Reading a nanobody interface on a bacterial sigma factor

The most distinctive residue of this site is a tryptophan, a broad aromatic side chain on a helix of the target, flanked by leucines and by polar and charged neighbors. The target is a sigma-70 family RNA polymerase sigma factor from Planctomycetota, and the sequence shown may be only one of its domains. Sigma factors guide bacterial RNA polymerase to promoters. The binder is a nanobody, a single antibody domain that makes contact mostly through three loops, CDR1, CDR2 and CDR3. Nothing here was measured: both the structures and the verdicts on binding come from computed models of the complex.

Target sequence: MREDVLEHFVRELTGHQNRLYGYIYSLVGDHDRAADVLQETNLALWRRAAEYDPARPFLPWAFGVARMQVLAHLRDRRRDRLLLDAELAELLAEDVQRESAKLDRIQAALRECLGKLSEANRELVERRYFRSEPLEQIAQRAGRTLSAIKVALLRVRRQLGECVQRRLSADA

Starting nanobody: QVQLVETGGGLVQPGGSLRLSCTASGFTFSRYIMTWYRQAPGKQRELVAVIGNDGSSTNYTDSVRGRFTISRDNTKNMVYLQMNSLKPEDTAVYYCNVIGNNSWGQGTQVTVSS

Modelled complex:
């Protein structure tokens, strides 16, 4: 029972290191800092292994822990640079590697893909991700339901992820 | 830069024992979760064992559980794999690593044959 949960946890942790690295790197933008934060994240997850619920997806829980470690790491540097939102970072995590040049390409591709969004979708991204407005407030201002805003954000995130992936492949 | 040197491999008969060692440098060893992997000819590299940063927590793949023991010495920056009751299926190149590192050492060859 506990042994089975621990074995599952170890498999998930070791198998998802690249995705965890990609998530952290997209938030901090620096290889050395991402490597440090990844190790602090691994330790934090390891200490919490007994809290892991194997009936729930590993990565959302692990990304939550990683975000807390990123925020702790960046407290002395807040407002120094624009960070990707955690939800966007999750969409891009698989494509990010440990190379800073690849992150630069991803950020450039994201900027271009943001420019291709419709005005309505660009405003939605700006309010949610750059202004950090709560979804309820965004829905109220748009005259739409909360569910409609959530669906719209999901679609925009998927569109951005696909656009970035196409651009990274084309640059090969 | 993470540097890992594996030693202790060799040729051994079925039922025999070997102790692998890994010397680590270039990082703060006591803060890292350490692993052993192995790669048999024509197969993908697979996880064998994992040990937490202070040595108190370990786990193993099912095929080696009860036969292999991972341990570490944080004062010497060493991780070990004691391999008992060796089988021909354990024949592989064995690698140590830190979790999150994609660079690998040369490994150490373990060959179990009659």
């Amino acid at each position: 029972m506990r042994e089975d949960v621990l074995e599952h946890f170890v498999r998930e942790l070791t198998g998802h290191q690249n995705r965890l690295y990609g998530y952290i790197y997209s938030l901090v933008g620096d290889h050395d800092r991402a490597a440090d934060v990844l190790q602090e994240t691994n330790l934090a997850l390891w200490r919490r292994a007994a809290e892991y619920d194997p009936a729930r997806p590993f990565l959302p829980w692990a990304f939550g822990v990683a975000r807390m470690q990123v925020l702790a790491h960046l407290r002395d540097r807040r407002r120094d640079r624009l960070l990707l939102d955690a939800e966007l970072a999750e969409l891009l995590a698989e494509d990010v590697q440990r190379e800073s040049a690849k992150l630069d390409r991803i950020q450039a591709a994201l900027r271009e893909c943001l420019g291709k969004l419709s005005e309505a979708n660009r405003e939605l991204v700006e309010r949610r991700y750059f202004r950090s407005e709560p979804l309820e407030q965004i829905a109220q201002r748009a005259g739409r339901t909360l569910s409609a805003i959530k669906v719209a954000l999901l679609r925009v995130r998927r569109q951005l992820g696909e656009c970035v992936q196409r651009r990274l492949s084309a640059d090969a | 830069q993470v540097q890992l040197v594996e030693t202790g491999g060799g040729l051994v008969q079925p039922g025999g024992s070997l102790r692998l060692s890994c010397t680590a440098s270039g990082f703060t060893f006591s803060r890292y979760i350490m692993t052993w992997y192995r790669q048999a000819p024509g197969k993908q590299r697979e996880l064998v064992a994992v040990i937490g940063n202070d040595g108190s927590s370990t786990n193993y793949t099912d095929s080696v559980r009860g036969r292999f023991t991972i341990s570490r010495d944080n004062t010497k920056n060493m991780v070990y794999l004691q391999m008992n009751s060796l089988k021909p299926e354990d024949t592989a190149v064995y690698y140590c690593n830190v979790i999150g590192n994609n660079s690998w050492g040369q490994g150490t060859q373990v060959t179990v044959s009659s």

Residues are numbered sequentially along each chain. The tryptophan is Trp46 of the target. In the starting model, the binder's Ile33 (CDR1), Val50 and Ser57 (both CDR2) packed against it. Ile33 also touched the target's Asn42, and Val50 touched Val10. In CDR3, the binder's Ile99 lay against the target's Leu13 and Thr14, while its backbone hydrogen-bonded to Gln39. Around these, the binder's Arg31 formed a salt bridge with the target's Glu40, Tyr32 packed on Gln39, Asn53 on Leu43, and Asn59 on Val10. The binder's Asp62 sat near the target's Glu7, two like charges close together. This starting nanobody was the first parent, the design against which each new one was compared.

The first design carried G52A, in CDR2. The change was predicted to be neutral, and the parent stayed as it was. Gly52 had only grazed the target's Trp46, whereas Ala52 packed against it. One extra methyl group is a small addition, which may be why the modelled gain in contact made no real difference.

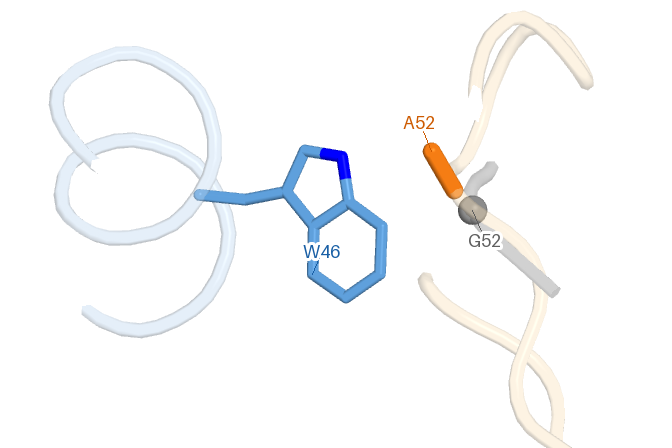
Close-up of G52A beside the target's Trp46, with the old side chain in gray, the new one in orange and the target in blue. The close-ups each come from a single predicted structure, whose polar contacts are dashed; the text counts only contacts that most of the models share.

Next came I99S, in CDR3. It was predicted to be strongly deleterious, so Ile99 was kept. Ile99 had packed on the target's Leu13 and Thr14. With serine the model settled on no dependable arrangement, so no new contacts can be read. A likely reason is that serine is too small and polar to replace that greasy contact.

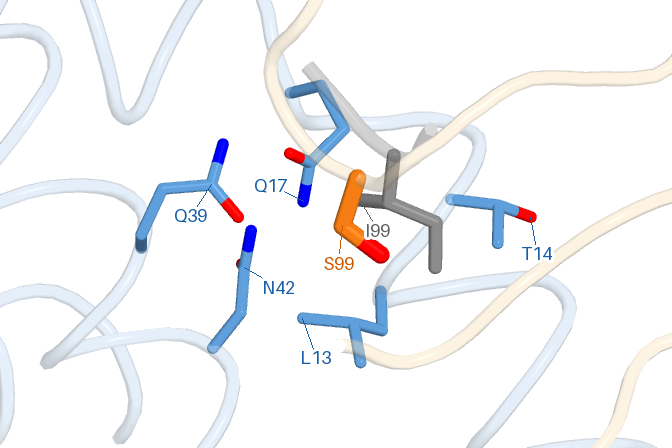
Close-up of I99S with the target's Leu13, Thr14, Gln17, Gln39 and Asn42.

The next design joined G52V + I99N. Together the changes were predicted to be deleterious, and neither was carried forward. Before them, Gly52 had lightly touched the target's Trp46 and Ile99 had covered Leu13 and Thr14. The new complex could not be placed reliably. Asparagine's polarity suits a leucine poorly, which may have contributed, but the pair does not show how much blame belongs to either change.

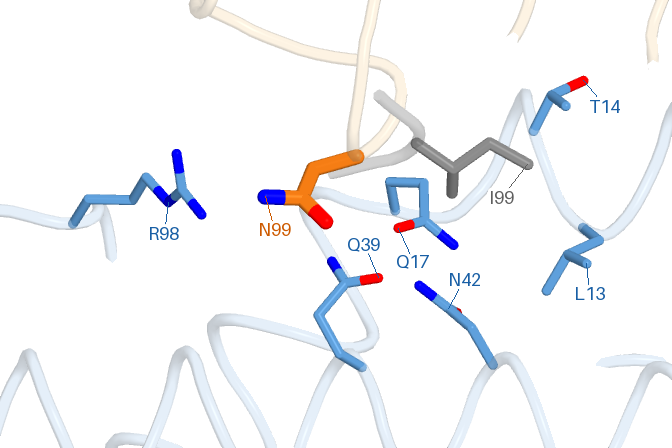
Close-up of I99N, laid onto the earlier design's pose, with the target's Leu13, Thr14, Gln17, Gln39, Asn42 and Arg98.

R31I + G100N then altered CDR1 and CDR3 at once. The combination was predicted to be deleterious, and the parent was retained. Arg31 had held a salt bridge to the target's Glu40, and Gly100 had lightly touched Gln17. No trustworthy pose emerged, so the contacts do not say which change did the harm.

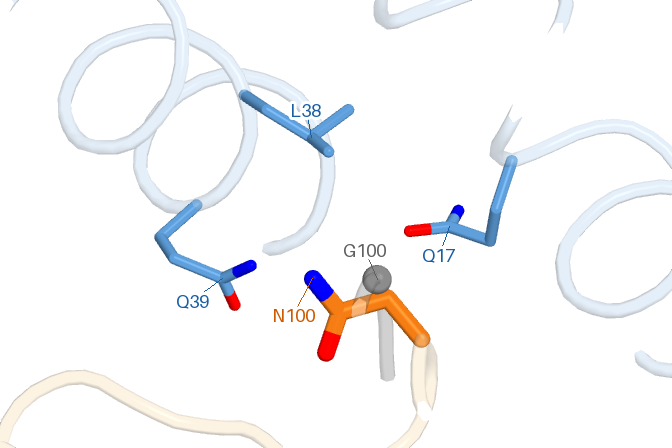
Close-up of G100N with the target's Gln17, Leu38 and Gln39.

R31L changed the same CDR1 position alone. Its predicted effect was neutral, and Arg31 remained in the parent. The salt bridge to the target's Glu40 disappeared, leaving Leu31 with only a light touch on the target's Leu43. The salt bridge probably added little to the modelled binding, as can happen when a charged pair is exposed to water. This does not clear R31I, which was never tried by itself.

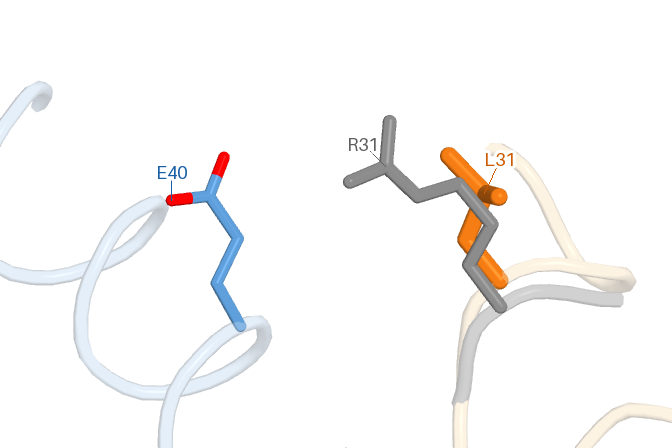
Close-up of R31L with the target's Glu40.

I33N replaced a CDR1 residue that faced the tryptophan. This was predicted to be strongly deleterious, and Ile33 stayed. The isoleucine had packed on the target's Asn42 and Trp46; with asparagine, the model gave no reliable pose. The plausible reason is lost hydrophobic contact, since a polar amide is a poor partner for the face of an aromatic ring.

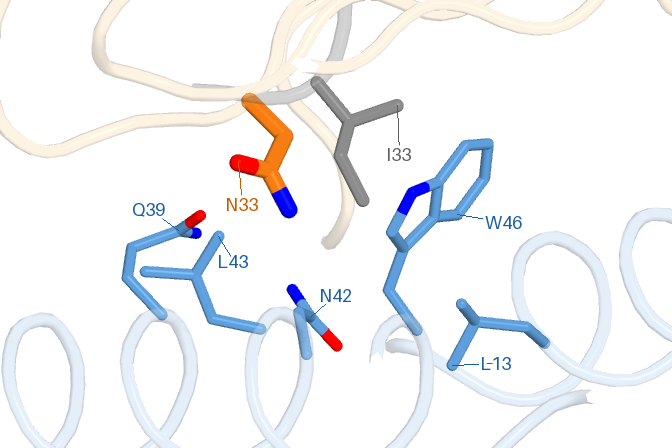
Close-up of I33N with the target's Leu13, Gln39, Asn42, Leu43 and Trp46.

N101D added a negative charge in CDR3. It was predicted to be neutral and was not carried forward. Neither Asn101 nor Asp101 made a lasting contact with the target, so there was little for the change to improve or spoil.

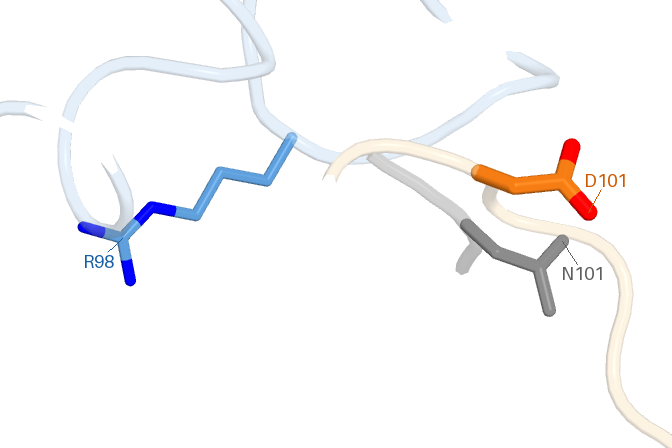
Close-up of N101D with the target's Arg98.

Y32R, in CDR1, exchanged an aromatic ring for a long, positively charged side chain. The change was predicted to be beneficial and became part of the parent. Tyr32 had packed on the target's Gln39; Arg32 kept that packing and added a hydrogen bond to the same residue. Elsewhere, the binder's Leu47 now reached the target's Leu6, while Thr61 and the backbone of Asp62 engaged Glu3. Ile99 lost its contact with Thr14. Arginine's ability to pack and hydrogen-bond at once may explain the gain, though these distant shifts may also have contributed.

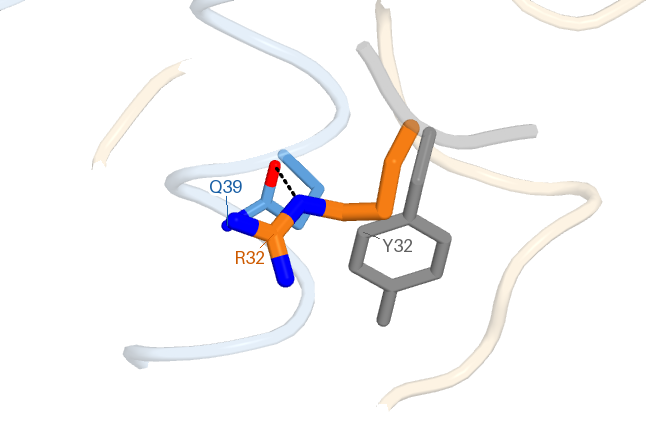
Close-up of Y32R with the target's Gln39.

S57R + N59T changed two CDR2 positions in the Arg32 parent. As a pair they were predicted to be beneficial, and both were carried forward. Ser57 had packed on and hydrogen-bonded to the target's Trp46. Arg57 packed on both Leu6 and Trp46, and its side chain hydrogen-bonded to the tryptophan's backbone. Asn59 had touched Leu6; Thr59 packed on Leu6 and Val10 and hydrogen-bonded to Glu3. The whole pose shifted, and Arg32 lost its hydrogen bond to Gln39 while still packing there. The broader contact from both new side chains probably helped, but the two were not separated.

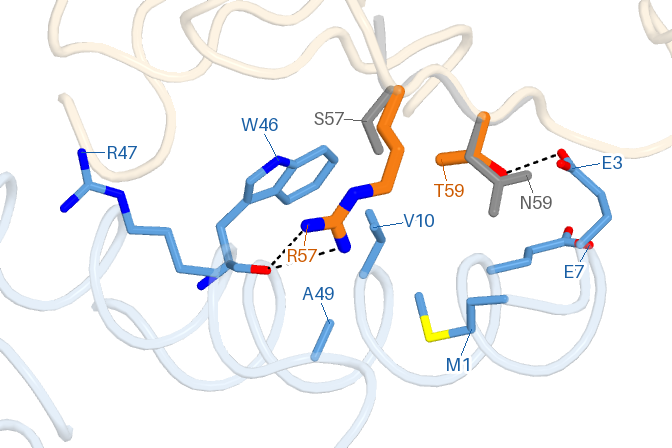
Close-up of S57R and N59T, the old binder laid onto the new pose, with the target's Met1, Glu3, Glu7, Val10, Trp46, Arg47 and Ala49.

N53V, also in CDR2, put a hydrophobic residue opposite a leucine. The prediction was neutral, and Asn53 was kept. Asn53 had packed on the target's Leu43, but Val53 only brushed it. Matching greasy with greasy brought no benefit, perhaps because the shorter-reaching valine made less contact.

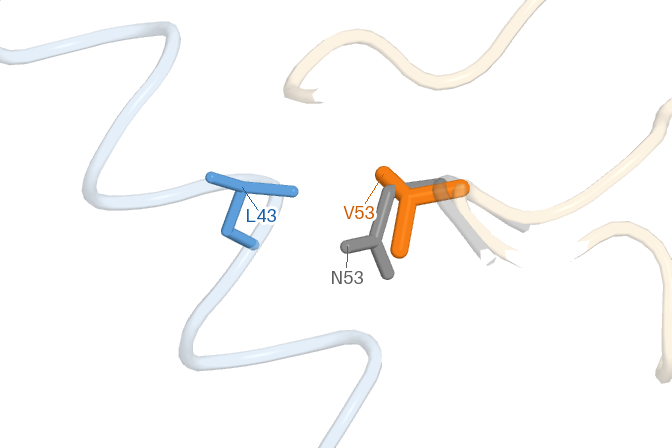
Close-up of N53V with the target's Leu43.

I99L returned to CDR3 with a subtle change of shape. It was predicted to be beneficial, and Leu99 joined the parent. Ile99 had by then packed on the target's Leu13, Thr14 and Asn42. Leu99 kept all three and added Gln17, while its backbone hydrogen-bonded to Asn42 as well as Gln39. The binder's Leu47 also gained contact with Thr14. Leucine has the same number of carbons as isoleucine but branches farther out, which may let it fill this site better.

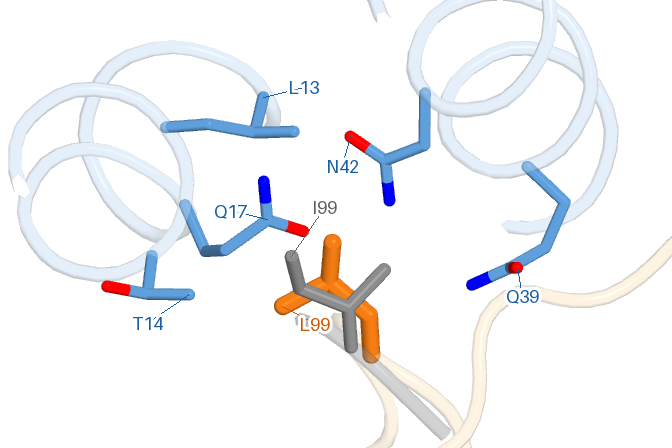
Close-up of I99L with the target's Leu13, Thr14, Gln17, Gln39 and Asn42.

G52K + V98K placed two positive charges in the binder, one in CDR2 and one in CDR3. The pair was predicted to be strongly deleterious and was dropped. Gly52 had grazed the target's Trp46, and Lys52 packed on it. Val98 had grazed Gln39, and Lys98 made no steady contact. Meanwhile Arg57 lost its hydrogen bond to the tryptophan's backbone, and Arg31 left Leu43. Crowding by the long Lys52 is one possible cause, but Lys98 may share the blame.

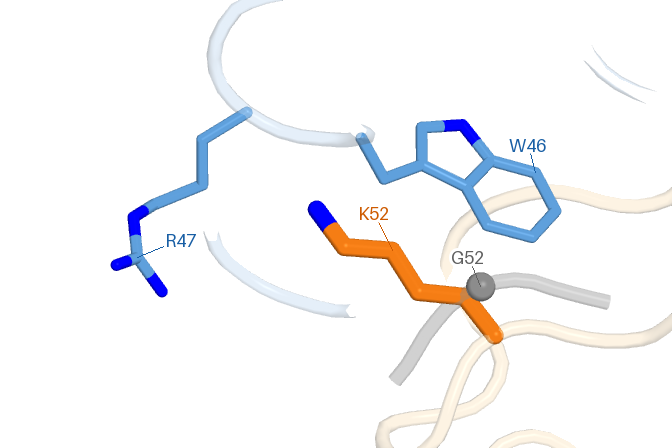
Close-up of G52K with the target's Trp46 and Arg47.

G52Q tested a long but uncharged side chain at that CDR2 position. By prediction it was deleterious, and Gly52 remained. Gln52 packed on and hydrogen-bonded to the target's Trp46, yet Arg57 lost both its packing on Leu6 and its hydrogen bond to the tryptophan's backbone. The newcomer may simply have been too large to share the space with Arg57.

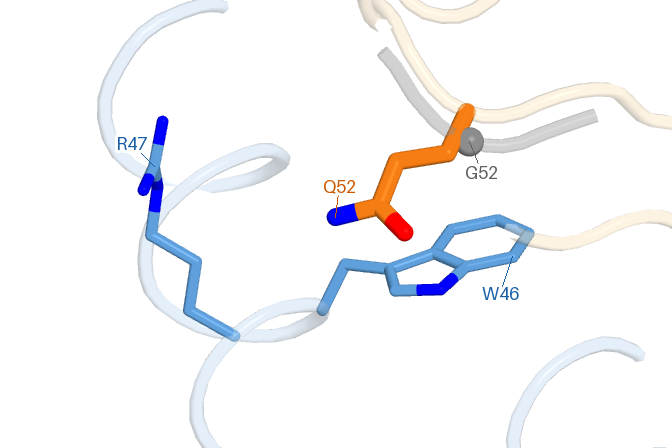
Close-up of G52Q with the target's Trp46 and Arg47.

G52E offered the opposite charge to the target's Arg47. Even so, the change was predicted to be strongly deleterious, and the parent was unchanged. Glu52 did form a salt bridge with Arg47 and packed on Trp46, but the pose shifted: the binder's Arg31 lost Leu43 and Ile33 lost Asn42. Side-chain bulk at position 52 may again have been the problem, outweighing a favorable charge pair.

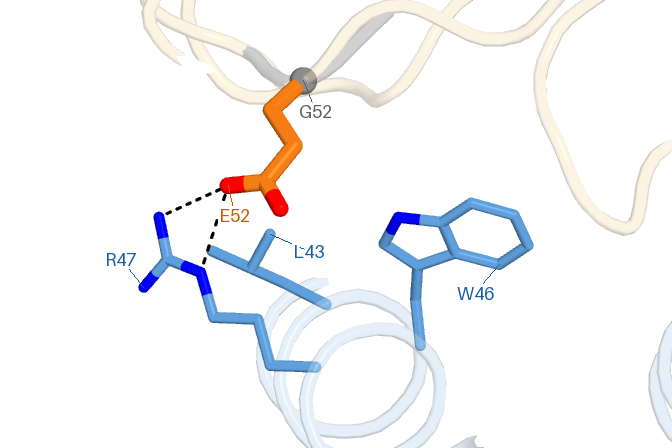
Close-up of G52E, the old binder laid onto the new pose, with the target's Leu43, Trp46 and Arg47.

T59K lengthened a CDR2 side chain and gave it a positive charge. This was predicted to be deleterious, and Thr59 was retained. Thr59 had packed on the target's Leu6, Glu7 and Val10. Lys59 kept Glu7 and Val10 but lost Leu6. Its charge should suit Glu7, but a charged chain is a weaker match for the hydrophobic residues beside it, a possible reason for the loss.

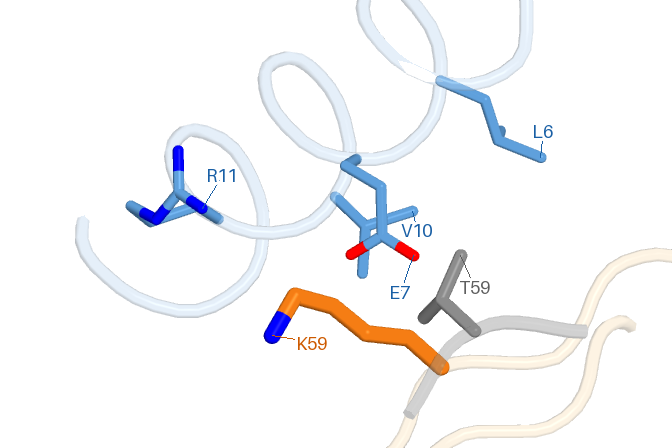
Close-up of T59K with the target's Leu6, Glu7, Val10 and Arg11.

G52R + T59S altered CDR2 at two points. The combination was predicted to be strongly deleterious, and neither change was kept. Arg52 packed on the target's Trp46, while Arg57 lost its hydrogen bond to that residue's backbone. Ser59 hydrogen-bonded to Glu7 and still packed on Val10, but no longer on Leu6. Bulk at 52 and the methyl group missing at 59 could both have hurt, and the pair cannot tell them apart.

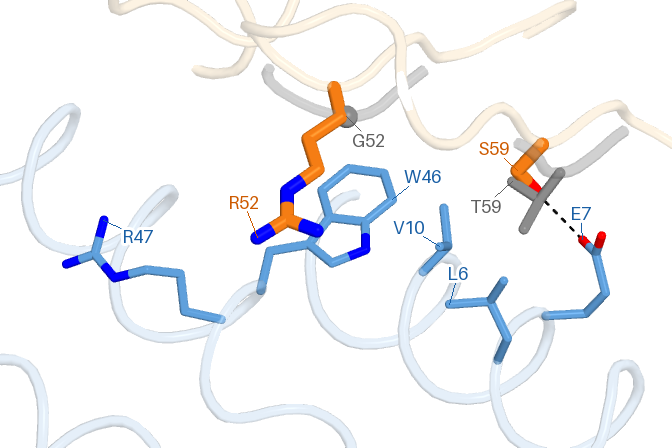
Close-up of G52R and T59S with the target's Leu6, Glu7, Val10, Trp46 and Arg47.

L99T shortened the CDR3 side chain and made it more polar. It was predicted to be strongly deleterious, so Leu99 stayed. Thr99 kept its packing on the target's Gln17 and its backbone hydrogen bonds to Gln39 and Asn42, but its packing on Leu13, Thr14 and Asn42 was gone. The neighboring Gly100 also lost a backbone hydrogen bond to Gln17. Lost hydrophobic contact is the likeliest explanation, as the surviving backbone bonds did not rescue the design.

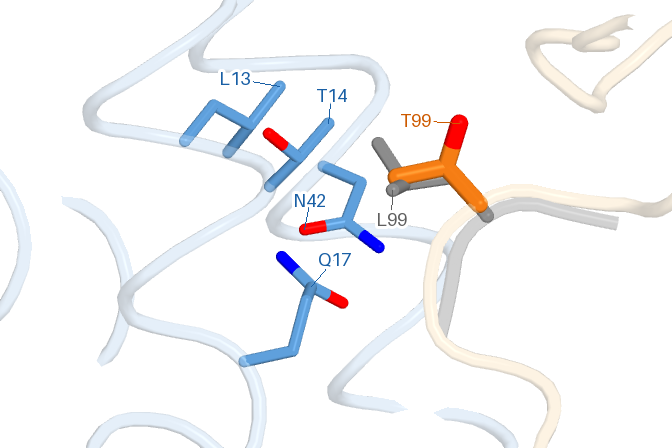
Close-up of L99T with the target's Leu13, Thr14, Gln17 and Asn42.

T58H set an aromatic ring at the edge of CDR2. The change was predicted to be neutral, and Thr58 remained. Thr58 had barely met the target's Glu3 and Leu6, and His58 barely met Leu6 alone. With so little contact either way, a small effect is unsurprising.

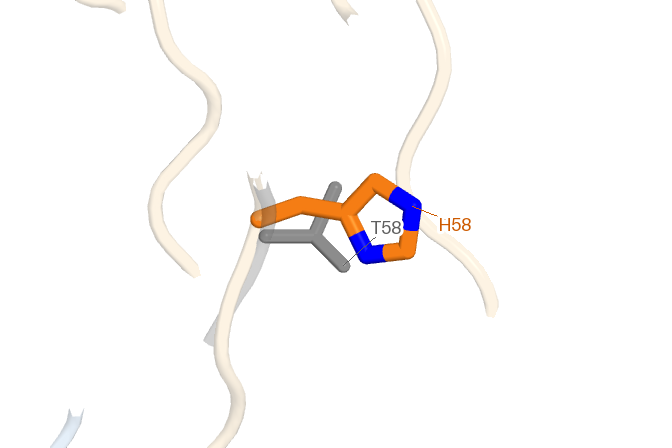
Close-up of T58H, with no target residue close enough to be drawn.

The overall best was therefore the parent carrying Y32R, S57R, N59T and I99L, predicted to be a far better binder than the starting nanobody.

Best design: QVQLVETGGGLVQPGGSLRLSCTASGFTFSRRIMTWYRQAPGKQRELVAVIGNDGSRTTYTDSVRGRFTISRDNTKNMVYLQMNSLKPEDTAVYYCNVLGNNSWGQGTQVTVSS

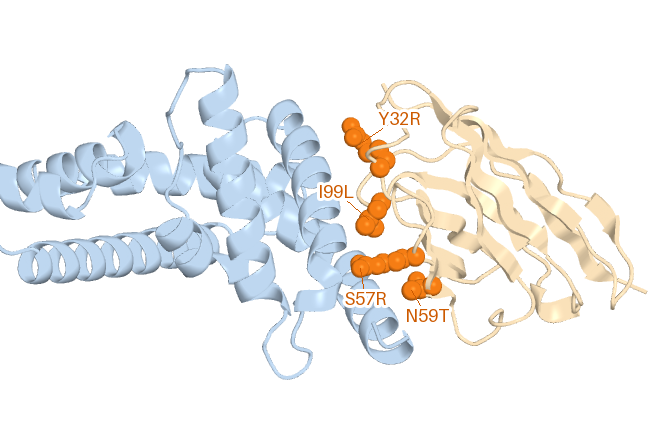
The whole complex, with the target in pale blue, the binder in pale orange and the side chains that differ from the start as orange spheres.

What this target wants, as far as the predictions show, is a hydrophobic center with well-placed longer side chains around it. Binder position 99 matters most clearly. It favors leucine, which covers the target's Leu13 and Thr14; isoleucine was second best, serine and threonine were strongly disfavored, and asparagine failed in a pair. Position 33 favors a hydrophobic side chain against Trp46, since asparagine there was strongly disfavored. Val50 packs on Val10 and Trp46 in the final model, but was never varied.

At position 32, arginine was favored over tyrosine beside Gln39. Arginine at 57, spanning Leu6 and Trp46, and threonine at 59, touching Leu6, Glu7 and Val10, were favored together, so their separate shares are unknown. Lysine at 59 was disfavored, and serine there was tested only alongside G52R.

Position 52 is best kept small. Alanine was tolerated in the starting design, but glutamine and glutamate were disfavored even though they gained contacts, and valine, lysine and arginine appeared only in failing pairs. A new contact with Trp46 is not worth having if it disturbs the neighbors already there. Positions 53, 58 and 101 offered little in the changes tried, and leucine at 31 was neutral in the starting design. The predictions therefore favor protecting the hydrophobic contacts at 33 and 99, keeping 52 small, and avoiding polar replacements at the center.